# An antibody Fv against an AsnC family regulator

The target is an AsnC family transcriptional regulator from Haematobacter, or possibly one domain of it. The site spans an acidic helix, the loop and strand that follow, and a neighbouring patch around the N-terminus.

Target sequence: MRCIFVQLRCTPGKTYAVADAIYDREVVSELYSTSGEWDLLAKIYIPEEEDTGRWLADNLFDIADIQRSLTTMTFKAF

Starting Fv: VH: QVQLQQPGTELVKPGASVKLSCKASGYIYYLDRIHWVKQRPGQGLEWIGHIKLYDGKTNYNEKFKRMATLTVDKSSSTAYMQLSSLTSEDSAVYYCARNDTYGIDRIHYWGQGTSVTVSS VL: EIQMTQTTSSLSASLGDRVTISCRASQDVSYRLNWYQQKPDGTVKLLIYYTSLLASGVPSRFSGSGSGTDYSLTISNLEQEDIATYFCQQSYNGLTTFGGGTKLEIK

A model of the two together, with the target as the first chain:
């Protein structure tokens, strides 16, 4: 499994609706609300053989009210 | 740390209703759900549905929609399942279970189960 | 609904053995496959989530693998405390189903 982090900027007032939609799909391991320019931080496990960009497009980014995202790839857990 | 408290036994007559409780300890997060699971003697686990502790939003297995009603009392951190029009086929252990504190993709904490016996 | 099949309902093994319990889904569940242990007293415990990730406090002799429709739980170096029934569970698309269970006994 590859571990990645995705930050999401939501339509104003829609953050909890986006969080519910993410939960209902069961595609995210951990989900947090955050301050600053991003509204949500997601921890995601993706199978090693999957294309990360395609996986996110198919499983996360078609959810309504996601305006922007930033994906952080990881190399090693300490 | 996180615990779910369920009563041990319930004895009910055929045709009656029963309301089972599941008291959650610890902090309630927005995405927390209580799942309900049925197990008949010698049988496997059967998912009934879940309820969001924060606001009471429910999701049901279609098989149980007509006889099970999930509710929550947020002030006491207690989830309830009402089972109606009981028959002997409803005699089972009923578990409540909760997602992990931070991992929303897994059911981690399980109650001890309530044994419901439906008999005349 | 996605059906989960554990074809082996009962399995007998000796202490120290390596055992593998199989689980088949009626359609691709895309690694959203968990394993639970139920002790004879009824206590249920999460072992493995997302196919192969070990839950907190679970011994490393438990491991999970699989993809698509075919998944397995492996217990190496079997111990007396491993007497239990093992259930697979899919969580694809927010509606969950359990397998029928595999009862593990020590000879």
């Amino acid at each position: 499994m590859r571990c990645i982090f995705v930050q999401l900027r939501c339509t104003p007032g829609k953050t909890y609706a986006v969080a519910d939609a993410i939960y209902d799909r069961e595609v995210v391991s951990e989900l947090y609300s955050t301050s600053g320019e991003w509204d949500l931080l997601a921890k995601i496990y993706i199978p090693e053989e999957e294309d990360t960009g395609r996986w996110l497009a198919d499983n996360l980014f078609d959810i309504a009210d996601i305006q922007r995202s930033l994906t952080t790839m990881t190399f090693k857990a300490f | 740390q996180v615990q779910l408290q369920q009563p041990g036994t319930e004895l009910v007559k055929p045709g009656a209703s029963v309301k089972l409780s599941c008291k959650a300890s610890g902090y309630i997060y927005y995405l927390d759900r209580i799942h309900w699971v049925k197990q008949r003697p010698g049988q496997g686990l059967e998912w009934i549905g879940h309820i969001k502790l924060y606001d009471g939003k429910t999701n049901y297995n279609e098989k149980f929609k007509r006889m099970a009603t999930l509710t929550v009392d947020k002030s006491s951190s207690t989830a309830y399942m009402q089972l109606s029009s009981l028959t002997s086929e409803d005699s089972a252990v009923y578990y409540c279970a909760r997602n992990d504190t931070y991992g929303i993709d897994r059911i981690h904490y399980w109650g001890q189960g309530t044994s419901v016996t439906v008999s005349s | 609904e996605i059906q989960m099949t554990q074809t082996t309902s009962s399995l007998s093994a000796s202490l120290g053995d390596r055992v593998t319990i199989s689980c088949r889904a009626s359609q691709d569940v895309s690694y959203r496959l968990n394993w639970y242990q139920q002790k004879p007293d009824g206590t249920v415990k999460l072992l493995i989530y997302y196919t192969s990730l070990l839950a907190s406090g679970v011994p490393s002799r438990f491991s999970g693998s699989g993809s698509g429709t075919d998944y397995s739980l492996t217990i190496s170096n079997l111990e007396q405390e491993d007497i239990a029934t093992y259930f697979c569970q899919q969580s694809y698309n927010g509606l969950t189903t359990f397998g029928g269970g595999t009862k593990l006994e020590i000879k």

H: and L: mark the antibody's heavy and light chains, each numbered sequentially; unprefixed residues belong to the target. All structures and outcomes here are model predictions, untested by experiment.

## The heavy-chain loops and light-chain flank

What happens with H:K52S and H:Y102R together? The design ranks worse than the start, which remains the working design. Serine gives up the salt bridge from H:Lys52 to Asp20. In a shifted pose, H:Arg102 packs on Ser29 and Glu30, whereas tyrosine lay against Tyr32. The lost charge pair may matter, but the changes cannot be separated.

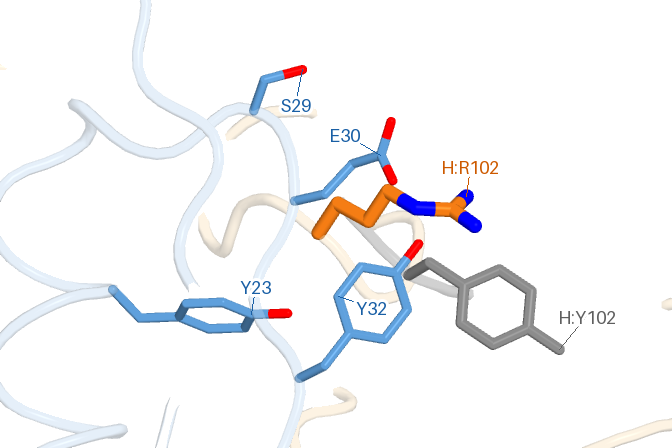
H:Y102R near Tyr23, Ser29, Glu30 and Tyr32, with the old binder laid onto the new pose, the old side chain gray, the new orange and target residues blue. Throughout, dashed lines are the polar contacts of just the one model drawn; some don't hold up in repeat predictions, and the text doesn't count them.

How do H:Y30I and L:R32Y fare? They are inferior by the score, and no reliable pose emerges. H:Tyr30 had hydrogen-bonded to Asp20, and L:Arg32 to the Glu26 backbone. Isoleucine cannot form such a side-chain bond, and tyrosine lacks arginine's charge, so either could be responsible.

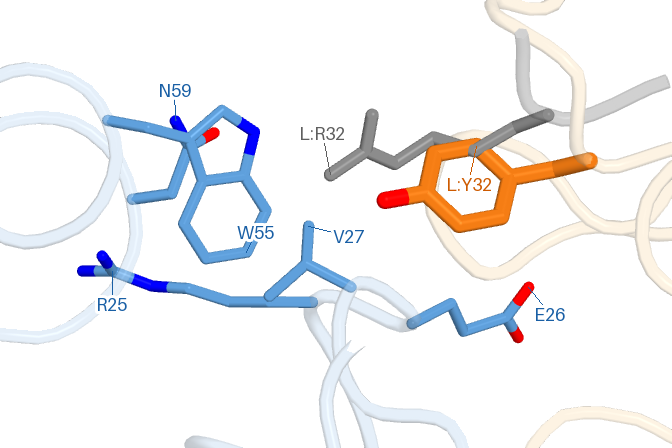
L:R32Y with Arg25, Glu26, Val27, Trp55 and Asn59.

What about H:R33Y with H:R106S? This pair is predicted to be damaging. H:Tyr33 still rests on Tyr23 but loses arginine's salt bridge to Asp24, as does nearby H:Lys57. H:Ser106 no longer reaches Ser29. Removing positive charge plausibly suits this acidic site poorly.

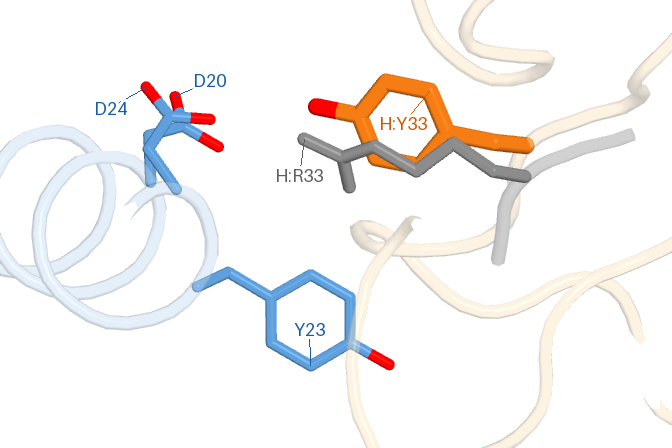
H:R33Y beside Asp20, Tyr23 and Asp24.

And H:R106Y alone? It ranks worse. Tyrosine finds no lasting contact where arginine hydrogen-bonded to Ser29, and neighbouring H:Asp105 also lets go of Ser29. Since serine missed that bond too, arginine's long, flexible reach probably matters.

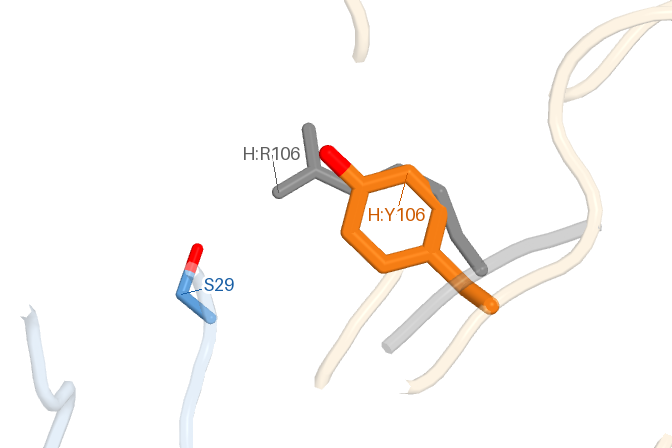
H:R106Y and Ser29.

What comes of H:Y102K plus L:L53K? The result is inferior by the score. The original side chains packed on Tyr32 and Tyr45, respectively, and lysines may cover those rings less well. With the new pose uncertain, that remains conjecture.

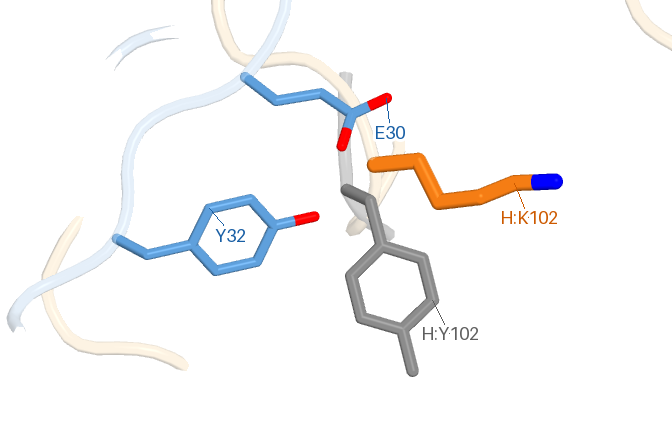
H:Y102K near Glu30 and Tyr32.

How does L:R32F do by itself? It ranks far worse, and the model cannot place the antibody with confidence. Arginine lay against Val27 and donated a hydrogen bond to the Glu26 backbone, which phenylalanine's ring cannot do. Both aromatics tried here lack the charge and flexibility that this acidic loop appears to favor.

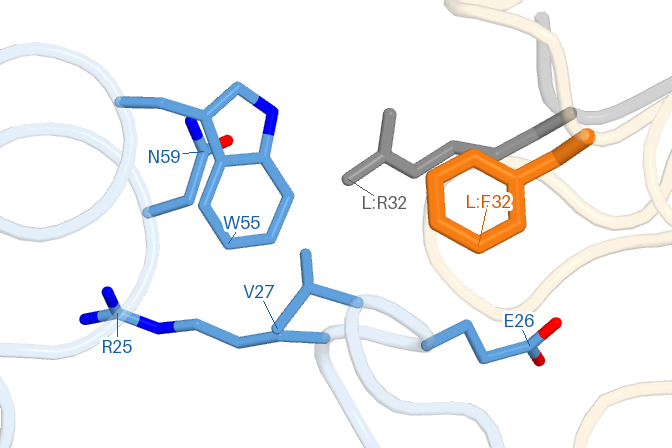
L:R32F among Arg25, Glu26, Val27, Trp55 and Asn59.

## CDR-H3 and the Tyr23 helix

What follows from H:I104T with L:S52F? The pair ranks better and becomes the working design. Threonine keeps isoleucine's packing on Tyr23 and Val28, but the pose moves and its backbone bond to Ser29 disappears. L:Phe52 covers Met1, which serine only grazed. A smaller, polar residue at H:104 or added hydrophobic contact could explain the gain.

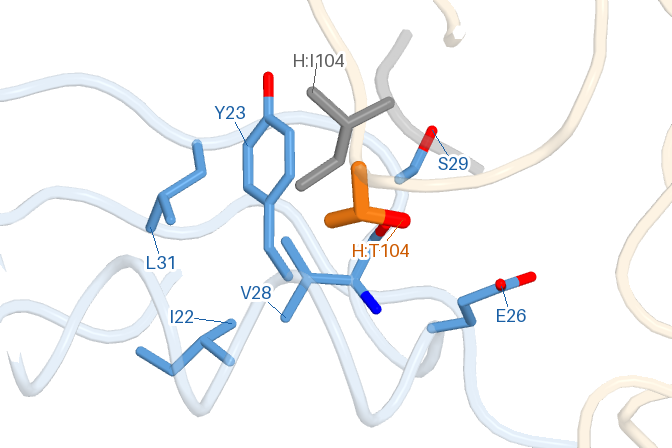
H:I104T with Ile22, Tyr23, Glu26, Val28, Ser29 and Leu31.

What does H:L31F do in this background? It is predicted to be advantageous and is kept. Phenylalanine touches the same Ala19, Asp20 and Tyr23 as leucine, perhaps covering the helix more fully with its broad ring. Other contacts rearrange, and H:Tyr102 settles along Ser29, Glu30 and Leu31.

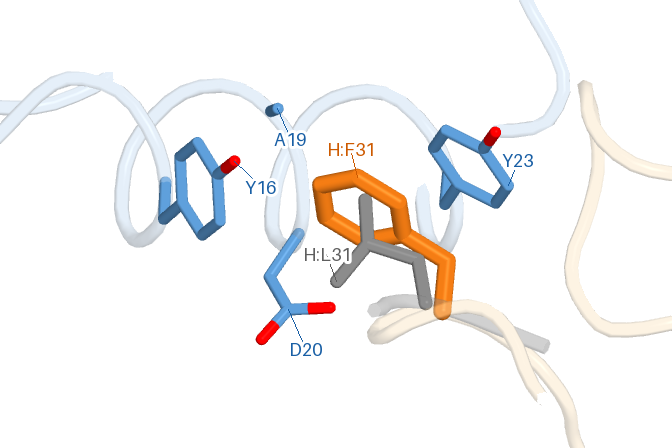
H:L31F against Tyr16, Ala19, Asp20 and Tyr23.

How do H:D100K and H:D105T compare? Together they rank worse. H:Asp100 only brushed Tyr23, and lysine finds no steady partner. H:Thr105 packs on Tyr23 and removes a like-charge encounter with Glu26, but loses the backbone hydrogen bond to that residue. H:Thr104 also loses its backbone bond to Tyr23, so disturbing the loop may outweigh the charge relief.

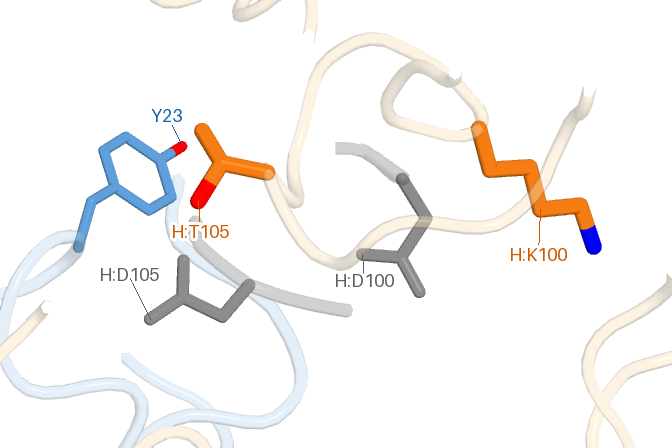
H:D105T and H:D100K near Tyr23, with the old binder laid onto the new pose.

What if H:T101V accompanies the reversion H:T104I? The design is far inferior by the score. Valine loses the backbone bond H:Thr101 made to Tyr23. By now H:Thr104 hydrogen-bonds to Tyr23, Asp24 and Glu26; isoleucine trades these for its original contacts, and the pose shifts. This polar network seems valuable, though neither change is isolated.

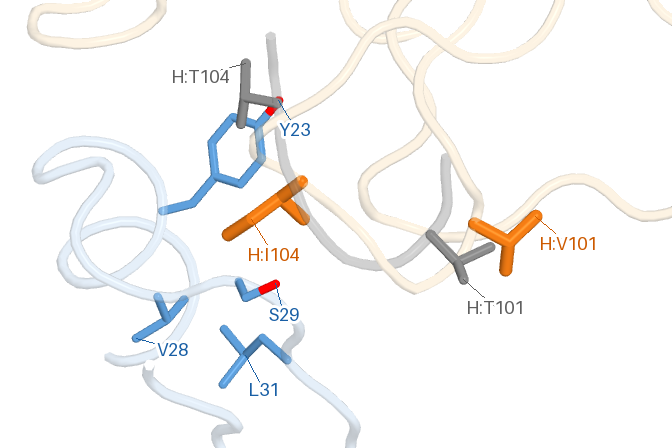
H:T104I and H:T101V with Tyr23, Val28, Ser29 and Leu31, the old binder laid onto the new pose.

Where do H:G103D and L:Y50Q lead? They are predicted to be severely damaging, leaving no dependable pose. Aspartate adds bulk and negative charge where glycine skimmed Tyr23 and Glu26. Glutamine removes a ring that packed on Met1 and hydrogen-bonded to Trp55. Either could unsettle the interface.

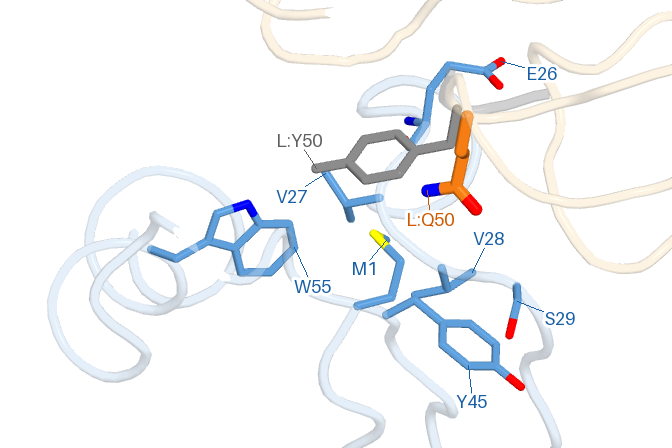
L:Y50Q, laid onto the earlier design's pose, with Met1, Glu26, Val27, Val28, Ser29, Tyr45 and Trp55.

And H:G103K on its own? It ranks far worse. Lysine makes only glancing contact with Tyr23 and Ser29, while H:Arg33 loses a salt bridge to Asp20 and H:Tyr102 leaves Ser29. As designs with either charge here fare badly, the loop probably needs glycine's small size or backbone freedom.

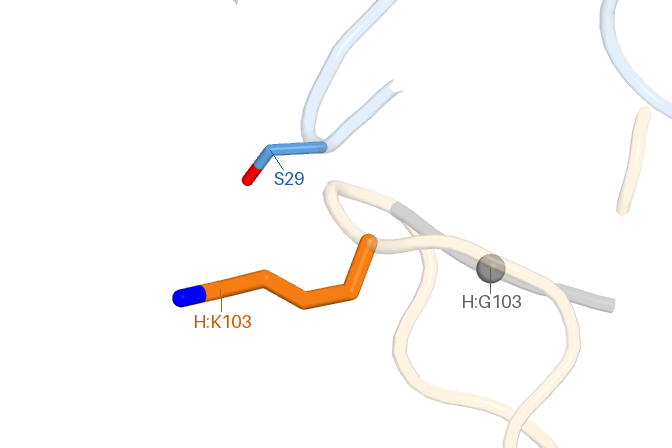
H:G103K near Ser29, with the old binder laid onto the new pose.

What is the effect of H:Y102A? It is superior by the score and is carried forward. Tyrosine lay along Ser29, Glu30 and Leu31; alanine nestles against Val28 and Glu30, and its backbone bonds to Tyr23. H:Arg106 and L:Tyr49 gain hydrogen bonds to Ser29. A small residue may let the loop seat more closely than tyrosine, arginine or lysine would.

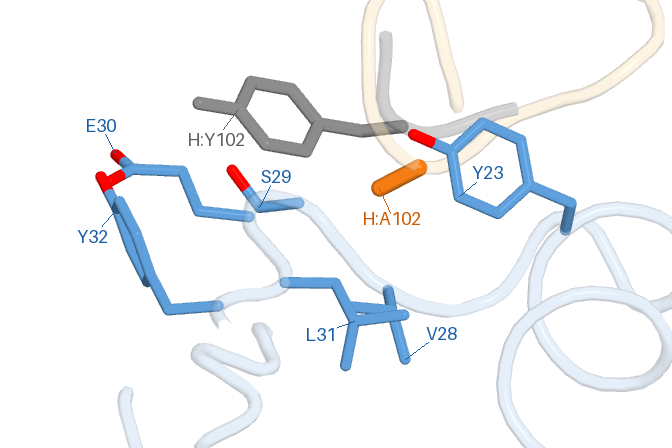
H:Y102A with Tyr23, Val28, Ser29, Glu30, Leu31 and Tyr32.

## The light chain around Met1 and Trp55

What does the reversion L:F52S show? It is predicted to be tolerated, ranking about the same, and the working design keeps phenylalanine. Serine gives up most of the Met1 contact at no evident cost. That suggests H:I104T drove their earlier joint gain, although the background has since changed.

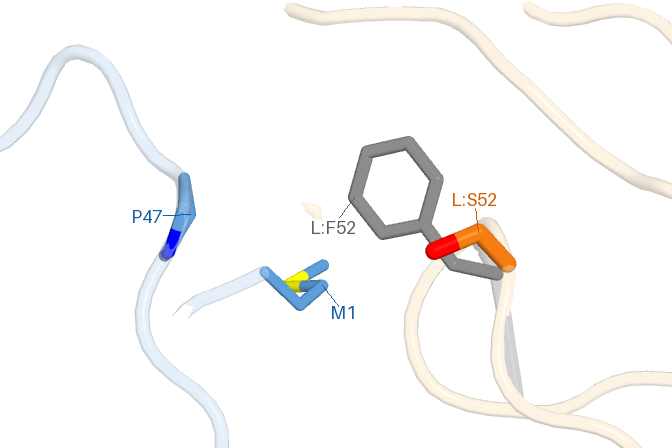
L:F52S beside Met1 and Pro47.

How does H:D105H perform with L:Y50F? The combination ranks better and is adopted. Histidine preserves the backbone bond to Glu26 without aspartate's repelling charge. L:Phe50 loses tyrosine's hydrogen bond to Trp55 but packs on it and Val27, as well as Met1 and Pro47. L:Tyr31 also gains contacts with Glu50 and Trp55. Both changes make chemical sense, and neither can claim sole credit.

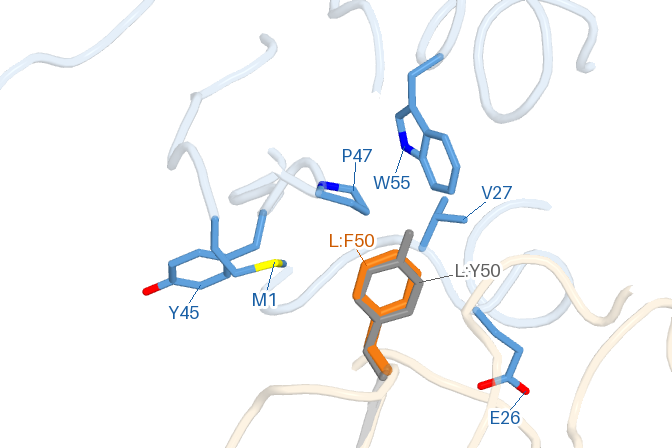
L:Y50F among Met1, Glu26, Val27, Tyr45, Pro47 and Trp55.

What happens with H:T101P and L:Y31F? They rank far worse and are discarded. L:Phe31 retains packing on Pro47, Glu50 and Trp55 but lacks the hydroxyl that bonded to Glu49 and Glu50. Proline loses threonine's faint touch on Tyr23 and may distort CDR-H3, since H:Ala102 and H:Thr104 also lose contacts. Either could account for the drop.

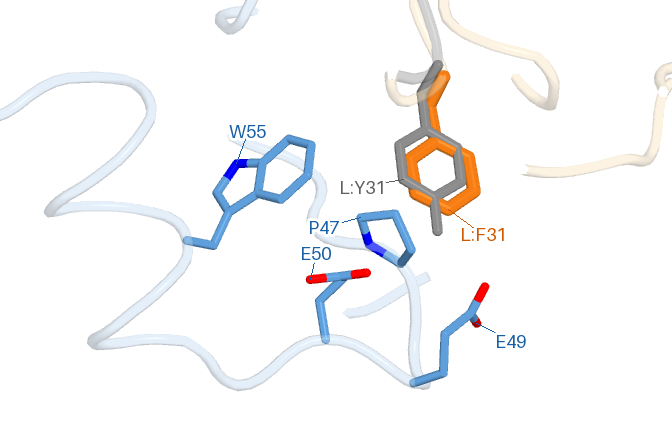
L:Y31F with Pro47, Glu49, Glu50 and Trp55.

## What the target wants

The best design carries H:L31F, H:Y102A, H:I104T, H:D105H, L:Y50F and L:S52F. It ranks far better than the start, with a confidently predicted interface.

Final Fv: VH: QVQLQQPGTELVKPGASVKLSCKASGYIYYFDRIHWVKQRPGQGLEWIGHIKLYDGKTNYNEKFKRMATLTVDKSSSTAYMQLSSLTSEDSAVYYCARNDTAGTHRIHYWGQGTSVTVSS VL: EIQMTQTTSSLSASLGDRVTISCRASQDVSYRLNWYQQKPDGTVKLLIYFTFLLASGVPSRFSGSGSGTDYSLTISNLEQEDIATYFCQQSYNGLTTFGGGTKLEIK

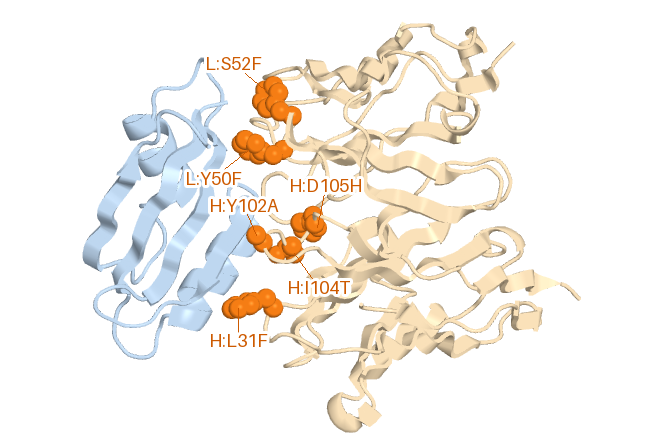
The final complex, with the target pale blue, the binder pale orange and side chains that differ from the start as orange spheres.

Along the helix, the predictions favor an aromatic ring at H:31 over Ala19 and Tyr23, with positive H:Arg33 and H:Lys52 facing Asp20 and Asp24. In CDR-H3 they favor small residues, H:Ala102 and H:Gly103, followed by polar H:Thr104 and H:His105, whose backbones bond to the target around Tyr23 and Glu26. H:Arg106 supplies the reach to Ser29.

On the light chain, they favor L:Arg32 at the Glu26 loop, a hydrophobic ring at L:50 against Met1, Val27, Pro47 and Trp55, and a hydroxyl-bearing ring at L:31 for Glu49 and Glu50. Position L:52 accepts serine or phenylalanine.

The single changes argue most directly against aromatics at L:32 or H:106 and a long side chain at H:103. Paired changes add more tentative warnings against removing positive charges near the helix, replacing H:Thr101 with valine or proline, and stripping the hydroxyl from L:Tyr31.